Mutating a nanobody against a bacterial transcriptional regulator

The target is a bacterial transcriptional regulator, or possibly one domain of it. Its binding site is mostly helical and mixes charged side chains with nonpolar ones.

Target sequence: MAEVLSALADPTRRRILDALAAHGEATATVLATELPVSRQAIVKHLGVLDQAGLVAGHRAGREARYRVIPERLGITARWMDRLAADWDTRLSVIKQLAEDPAADTPPAESRASEQPKAP

Starting nanobody: QVQLQESGGGLVQPGGSLRLSCAASGFISFFSMMSWVRQAPGEGREWVSVISFFGSLTYYVDSVKGRFTIARDNVKNTLYLLMDSLKSDDTAVYYCAKTRGFRATGDAAYWGQGTQVTVSS

Here is the predicted structure of the unmutated complex.
């Protein structure tokens, strides 16, 4: 999961993924004709994407041809959806506690006349 | 299952502008391409514009280049087409579609119901 999120944080890697999806399959050389980065940089980015499981390469001729792997991103997205849902639940509970004076703030603390009077 | 609903069409004078929206419900698969396709009365379908999943690639048919802008918002699950400098030749029903590639092949997995754009003096 961290590898997928880290891999997607780079705008160039997102552009590479878009380009691969548009072609179905492409080499680093083909991608270099369409993106404002060197072929060497694209090879390096494809390595990061491959390590994250977002692309797969196979040899066909002189260069490896790469395609996107949607399944790994789907797994990551479901994990993120679950995390967000859990967080929304926690935020709702925290918000209710903050908005409920009885649950969040004891009445004695808000009284201006509560100097240390001996009970 | 995915449902697509276009809106924002209407009647406009030549030179005018419109903004089309396409609201998607349901899950749209990652790396999906989204398209605007139009069909004029008595004509076949014409692929107007395509946008990649992250929005880094956009394509337009030559007749609309420089006048139309495609955009998508994956958080809101919404596709947009901003149409400027409209001409009578742009009169058509506009559909949004989920397609499998960047090529306009007539193969779309899902289609909307369409929104009418009429450019008339």
């Amino acid at each position: 999961m961290a590898e997928v999120l880290s891999a997607l944080a780079d705008p160039t890697r997102r552009r590479i993924l878009d380009a691969l999806a548009a072609h179905g399959e492409a080499t680093a050389t083909v991608l270099a004709t369409e993106l404002p980065v060197s072929r060497q940089a694209i090879v390096k980015h494809l390595g990061v994407l491959d390590q994250a499981g977002l692309v797969a390469g196979h040899r066909a001729g002189r260069e490896a041809r790469y395609r996107v792997i949607p399944e790994r991103l789907g797994i990551t997205a479901r994990w993120m959806d679950r995390l967000a849902a859990d967080w929304d639940t926690r935020l709702s509970v925290i918000k209710q506690l903050a908005e409920d004076p009885a649950a969040d703030t004891p009445p004695a603390e808000s009284r201006a006349s509560e100097q240390p009077k001996a009970p | 299952q995915v449902q697509l609903q276009e809106s924002g069409g209407g009647l406009v004078q030549p030179g005018g502008s419109l903004r089309l929206s396409c609201a998607a419900s349901g899950f749209i698969s990652f790396f999906s391409m989204m398209s605007w396709v139009r069909q004029a009365p008595g004509e076949g379908r014409e692929w107007v514009s395509v946008i990649s999943f992250f929005g880094s690639l956009t394509y337009y048919v030559d007749s609309v280049k420089g006048r139309f802008t495609i955009a998508r918002d994956n958080v809101k699950n919404t596709l947009y087409l901003l149409m400027d400098s409209l001409k009578s030749d742009d009169t058509a029903v506009y559909y949004c579609a989920k397609t499998r590639g960047f090529r306009a092949t007539g193969d779309a997995a899902y289609w909307g119901q369409g929104t009418q754009v009429t450019v008339s003096s």

Numbering runs sequentially along each chain, with no antibody scheme. The nanobody's CDR1 loop lies against target L17, A21, A22 and residues from V68 to A77. CDR2 meets target R14, L17 and D18, while CDR3 reaches A22. Each step makes one mutation in the template, the best design so far. All structures and binding effects are computed, not measured, and may be mistaken.

Binder F53, in CDR2, makes a backbone hydrogen bond to target D18. What does F53K do? It scores far below the template, and the variant cannot be placed reliably on the target. A backbone bond does not explain this, but the ring may help shape the loop.

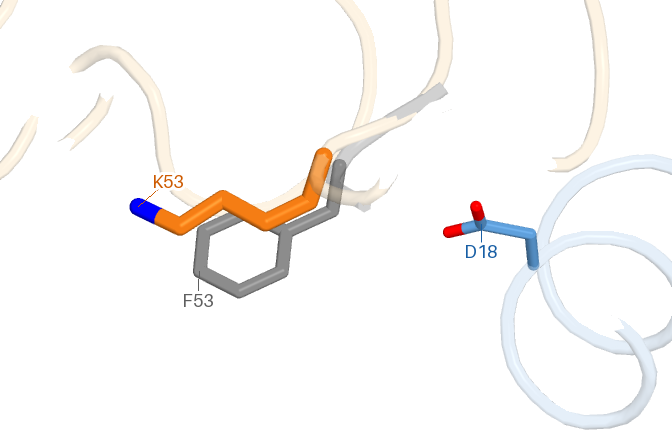
F53K is overlaid on the template's pose near target D18, with the old side chain gray, the new one orange and target residues blue. Dashes in these pictures mark polar contacts in a single prediction; the discussion ignores those that don't recur across predictions.

Next door, binder F54 rests against target R14, L17 and D18 and has a backbone hydrogen bond to D18. How does F54Y fare? It is predicted to diminish binding greatly, leaving no dependable binding orientation. The added hydroxyl may lack room or a polar partner.

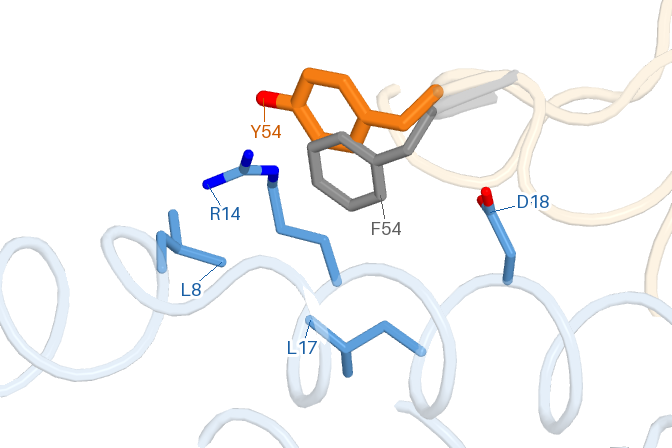
F54Y is overlaid on the template's pose beside target L8, R14, L17 and D18.

Binder S56, also in CDR2, makes both backbone and side-chain hydrogen bonds to target D18. What follows from S56T? The variant is superior by the score and becomes the template. T56 keeps both bonds and now packs against target R15 and D18. Its extra methyl group probably adds contact surface without displacing the hydroxyl.

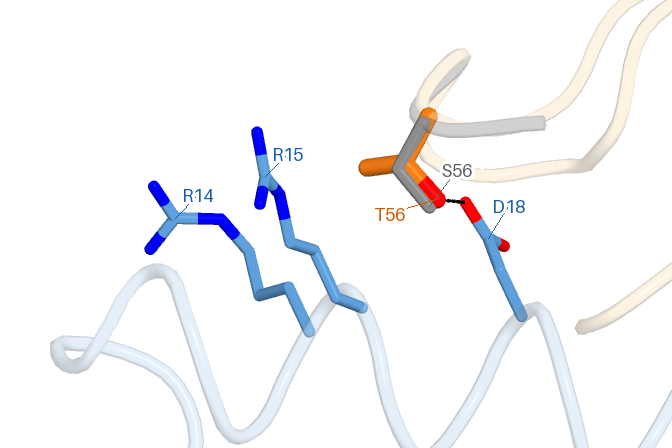
S56T is shown with target R14, R15 and D18.

Another CDR2 serine, S52, touches target D18 and hydrogen-bonds to it. How does S52T compare? It scores below the template. The D18 contacts persist, but the nanobody shifts: binder L57 reaches target A19, while binder F30 leaves target G74. A branched side chain may fit here only if the nanobody moves.

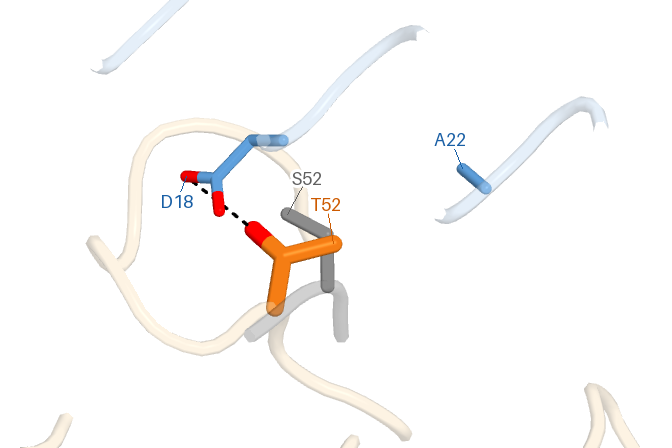
S52T appears beside target D18 and A22.

Binder L57 in CDR2 leans on target D18. What is the effect of L57Y? The result is far inferior by the score. Y57 touches target D18 and A19 and hydrogen-bonds to E34, so the contacts offer no explanation for the drop.

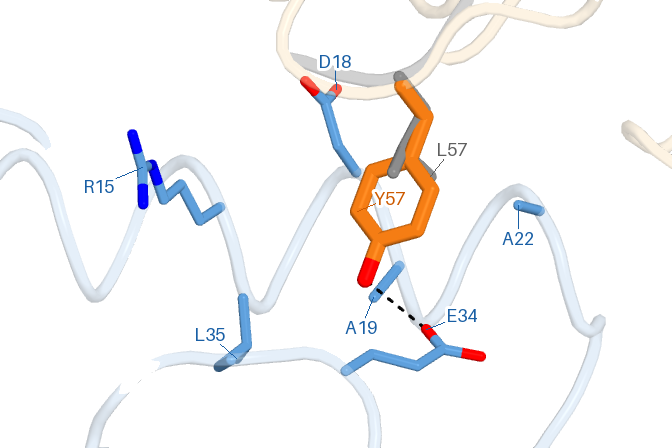
L57Y is drawn with target R15, D18, A19, A22, E34 and L35.

What if binder F53, with its backbone bond to target D18, stays nonpolar through F53L? The mutation is predicted to diminish binding sharply. The bond survives, but the nanobody moves, pulling binder F30 off target L73 and G74, and binder F31 off target L17. This suggests that the ring helps position CDR1.

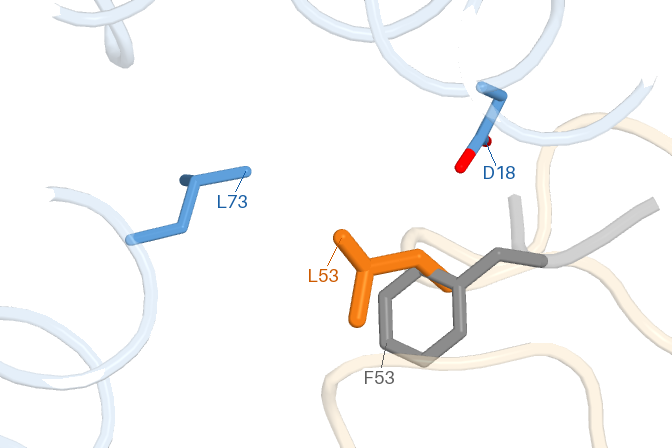
F53L is shown near target D18 and L73.

Binder G55 in CDR2 has no side chain and makes a backbone hydrogen bond to target D18. Where does G55N land? It scores about level with the template and is not carried forward. N55 only grazes D18, without the bond, so this particular bond may be dispensable.

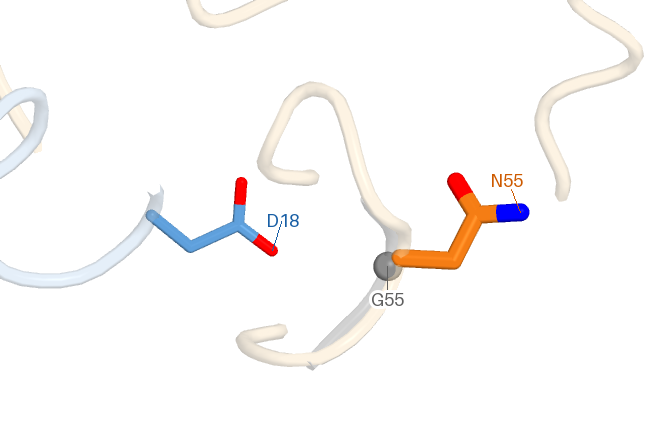
G55N appears next to target D18.

F54L swaps the binder's ring against target R14, L17 and D18 for a smaller, branched side chain. What happens? The variant scores far below the template. No trustworthy arrangement of the complex emerges, suggesting that nonpolar character alone is insufficient here.

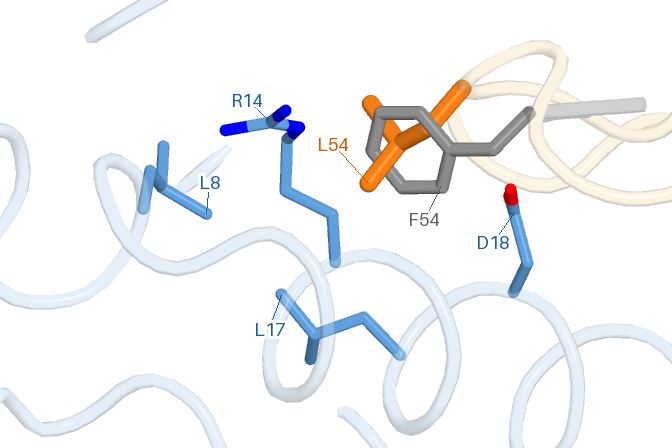
F54L is drawn among target L8, R14, L17 and D18.

How does F54W do, with a double ring replacing the single one that meets target R14, L17 and D18? By the score it is greatly inferior. W54 retains the R14 and D18 contacts and the backbone bond, but trades target L17 for L8. The larger ring may be unable to settle where phenylalanine does.

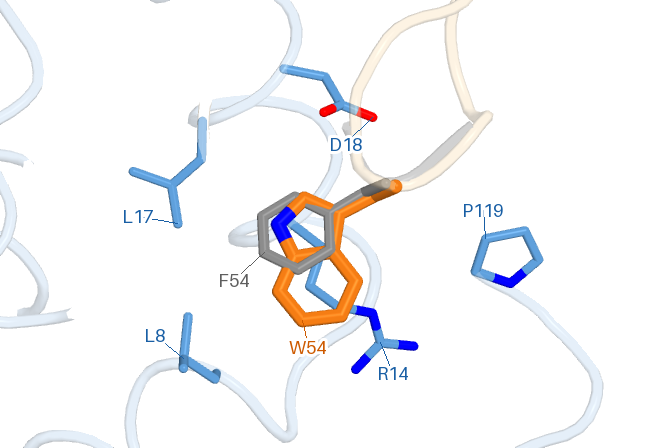
F54W is shown with target L8, R14, L17, D18 and P119.

G55L puts a nonpolar side chain on the binder glycine that bonds to target D18. What is the result? It is predicted to diminish binding. The backbone bond remains, but leucine finds nothing new to touch. It may sit exposed to water, which the polar asparagine would tolerate more easily.

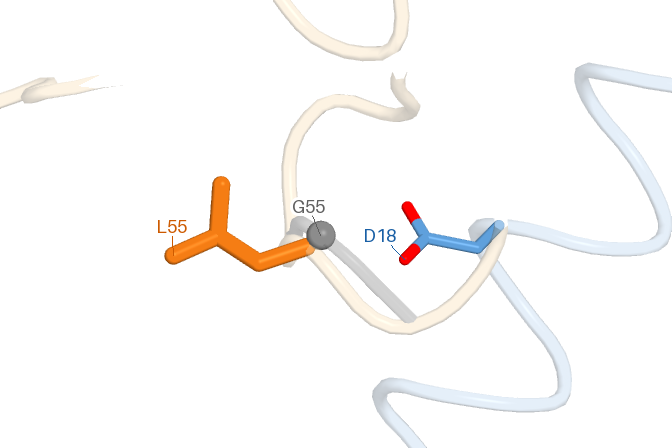
G55L appears beside target D18.

Binder S52 holds its hydroxyl against target D18. What does S52Y do by mounting that hydroxyl on a ring? It scores far below the template, and the nanobody's placement becomes uncertain. Tyrosine is probably much too bulky for the space serine occupies.

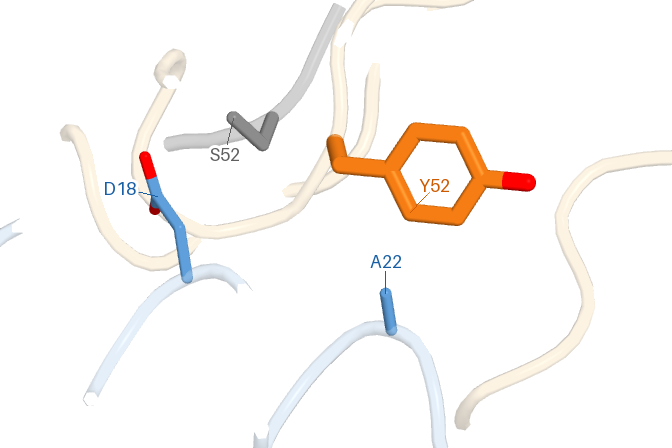
S52Y is overlaid on the template's pose near target D18 and A22.

S52K replaces the same binder serine, a partner of the acidic target D18, with a positive charge. How does it fare? The variant is inferior by the score. The nanobody docks differently, and K52 forms a salt bridge with target D81 instead. Lysine seems too long to pair with D18 in the original arrangement.

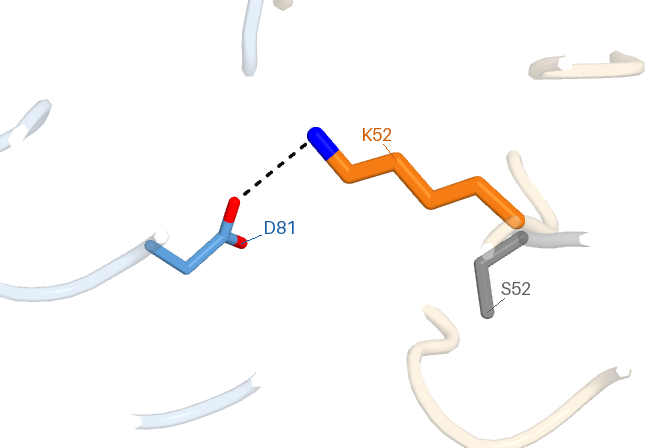
S52K is shown by target D81, with the earlier binder overlaid on the new pose.

With F53N, a small polar residue takes the binder position whose only target contact is a backbone bond to D18. What follows? Binding is predicted to diminish greatly, and no reliable docking is found. Charged, aliphatic and polar replacements all fall far short, which points to a structural role for the ring.

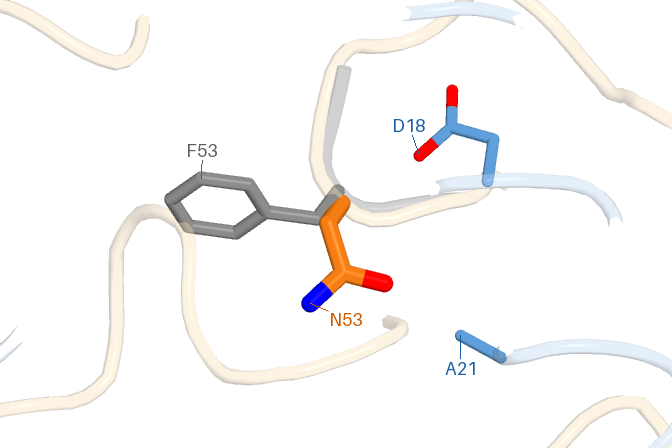
F53N is overlaid on the template's pose near target D18 and A21.

In CDR1, binder F31 nestles among target L17, V68, P70 and L73. How does F31W compare? It scores below the template. W31 picks up target A21 but loses P70, and binder F30 loses target G74. This nonpolar patch appears to suit the smaller ring.

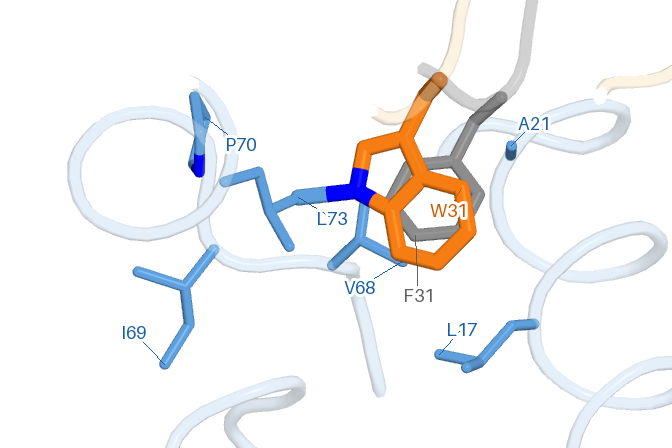
F31W is drawn with target L17, A21, V68, I69, P70 and L73.

What comes of F54V, a short branched side chain in place of the binder's ring on target R14, L17 and D18? It is far inferior by the score, with no convincing placement on the target. Since larger, smaller and more polar replacements all lose heavily, phenylalanine's particular shape probably matters.

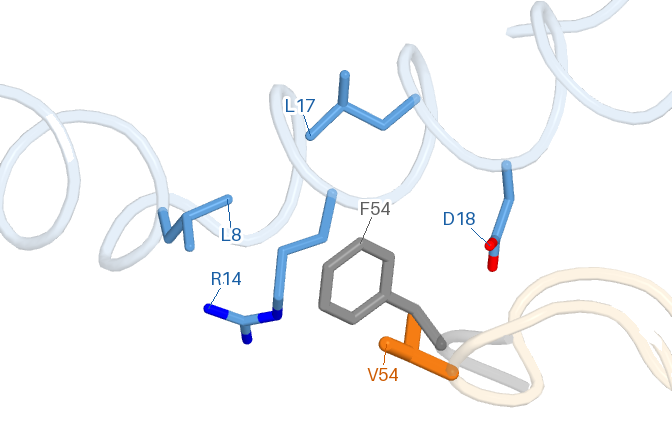
F54V is overlaid on the template's pose among target L8, R14, L17 and D18.

Binder M33 in CDR1 covers target A21 and A22. What does removing its side chain through M33G do? It is predicted to diminish binding. G33 has no lasting contact with the target, although binder F31 gains target A21 and binder F54 gains target L8. These gains apparently do not replace methionine's packing over the alanines.

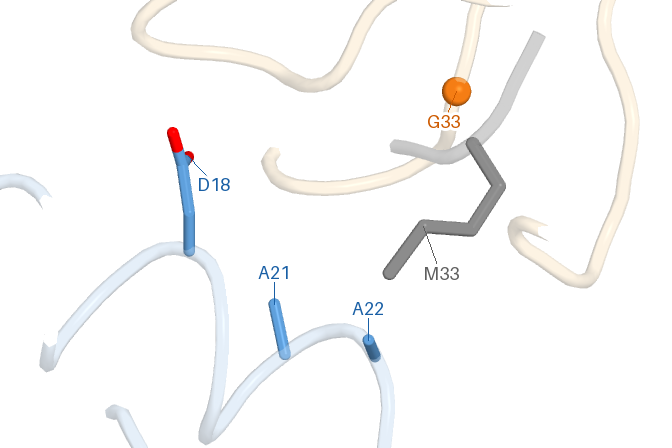
M33G is shown with target D18, A21 and A22.

Binder S29, also in CDR1, makes no consistent contact with the target. What is the effect of S29G? It scores above the template and is carried forward. G29 has no persistent contact either, though binder L57 now touches target A19. That contact also arose with S52T, so it is a weak explanation by itself. Glycine's flexibility may let the loop seat F30 and F31 more comfortably.

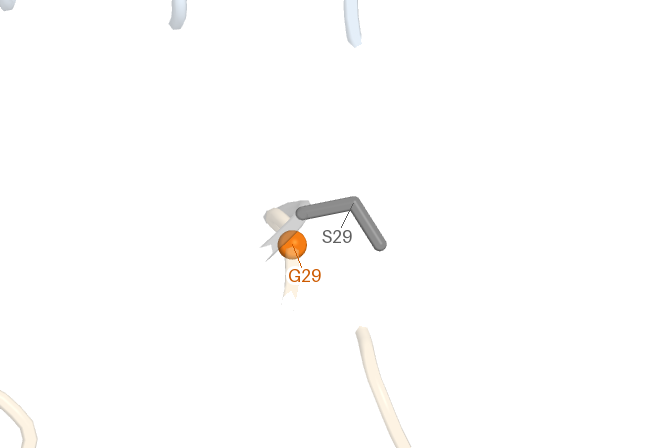
S29G is shown with no target residue near enough to draw.

The best design overall is S29G+S56T. It scores far above the starting nanobody, and its interface is predicted with moderate confidence.

Final sequence: QVQLQESGGGLVQPGGSLRLSCAASGFIGFFSMMSWVRQAPGEGREWVSVISFFGTLTYYVDSVKGRFTIARDNVKNTLYLLMDSLKSDDTAVYYCAKTRGFRATGDAAYWGQGTQVTVSS

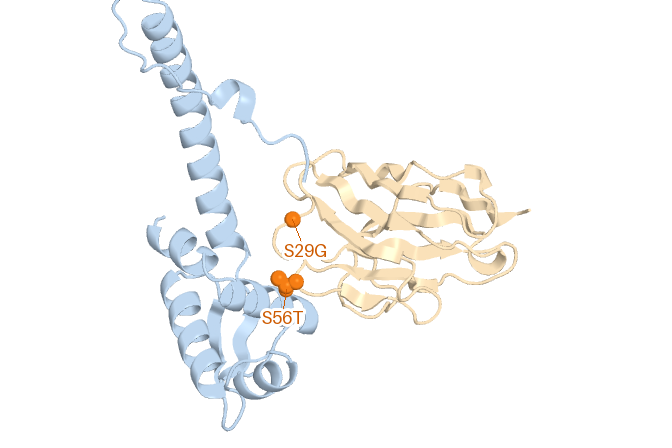
The whole final complex has the target in pale blue and the binder in pale orange, with orange spheres marking S29G+S56T.

The predictions favor a binder whose CDR2 surrounds target D18 with hydrogen bonds, made through the backbone at positions 53 to 56 and the small hydroxyl side chains at 52 and 56. Serine is preferred at 52, whereas threonine at 56 also reaches target R15. Phenylalanine is strongly favored at 54, against target R14 and L17, and at 53, where it probably supports the loops. Position 55 accepts glycine or asparagine, and leucine suits 57.

In CDR1, they favor nonpolar cover: binder F30 on target L73, G74 and A77, binder F31 on target L17, A21, V68, P70 and L73, and binder M33 on target A21 and A22. Glycine is preferred at 29, and F102 of CDR3 adds a contact with target A22, although neither F30 nor F102 is varied here. The predictions argue against replacing F53 or F54, enlarging the side chains at 31, 52 or 57, placing leucine at 55, or removing the side chain at 33.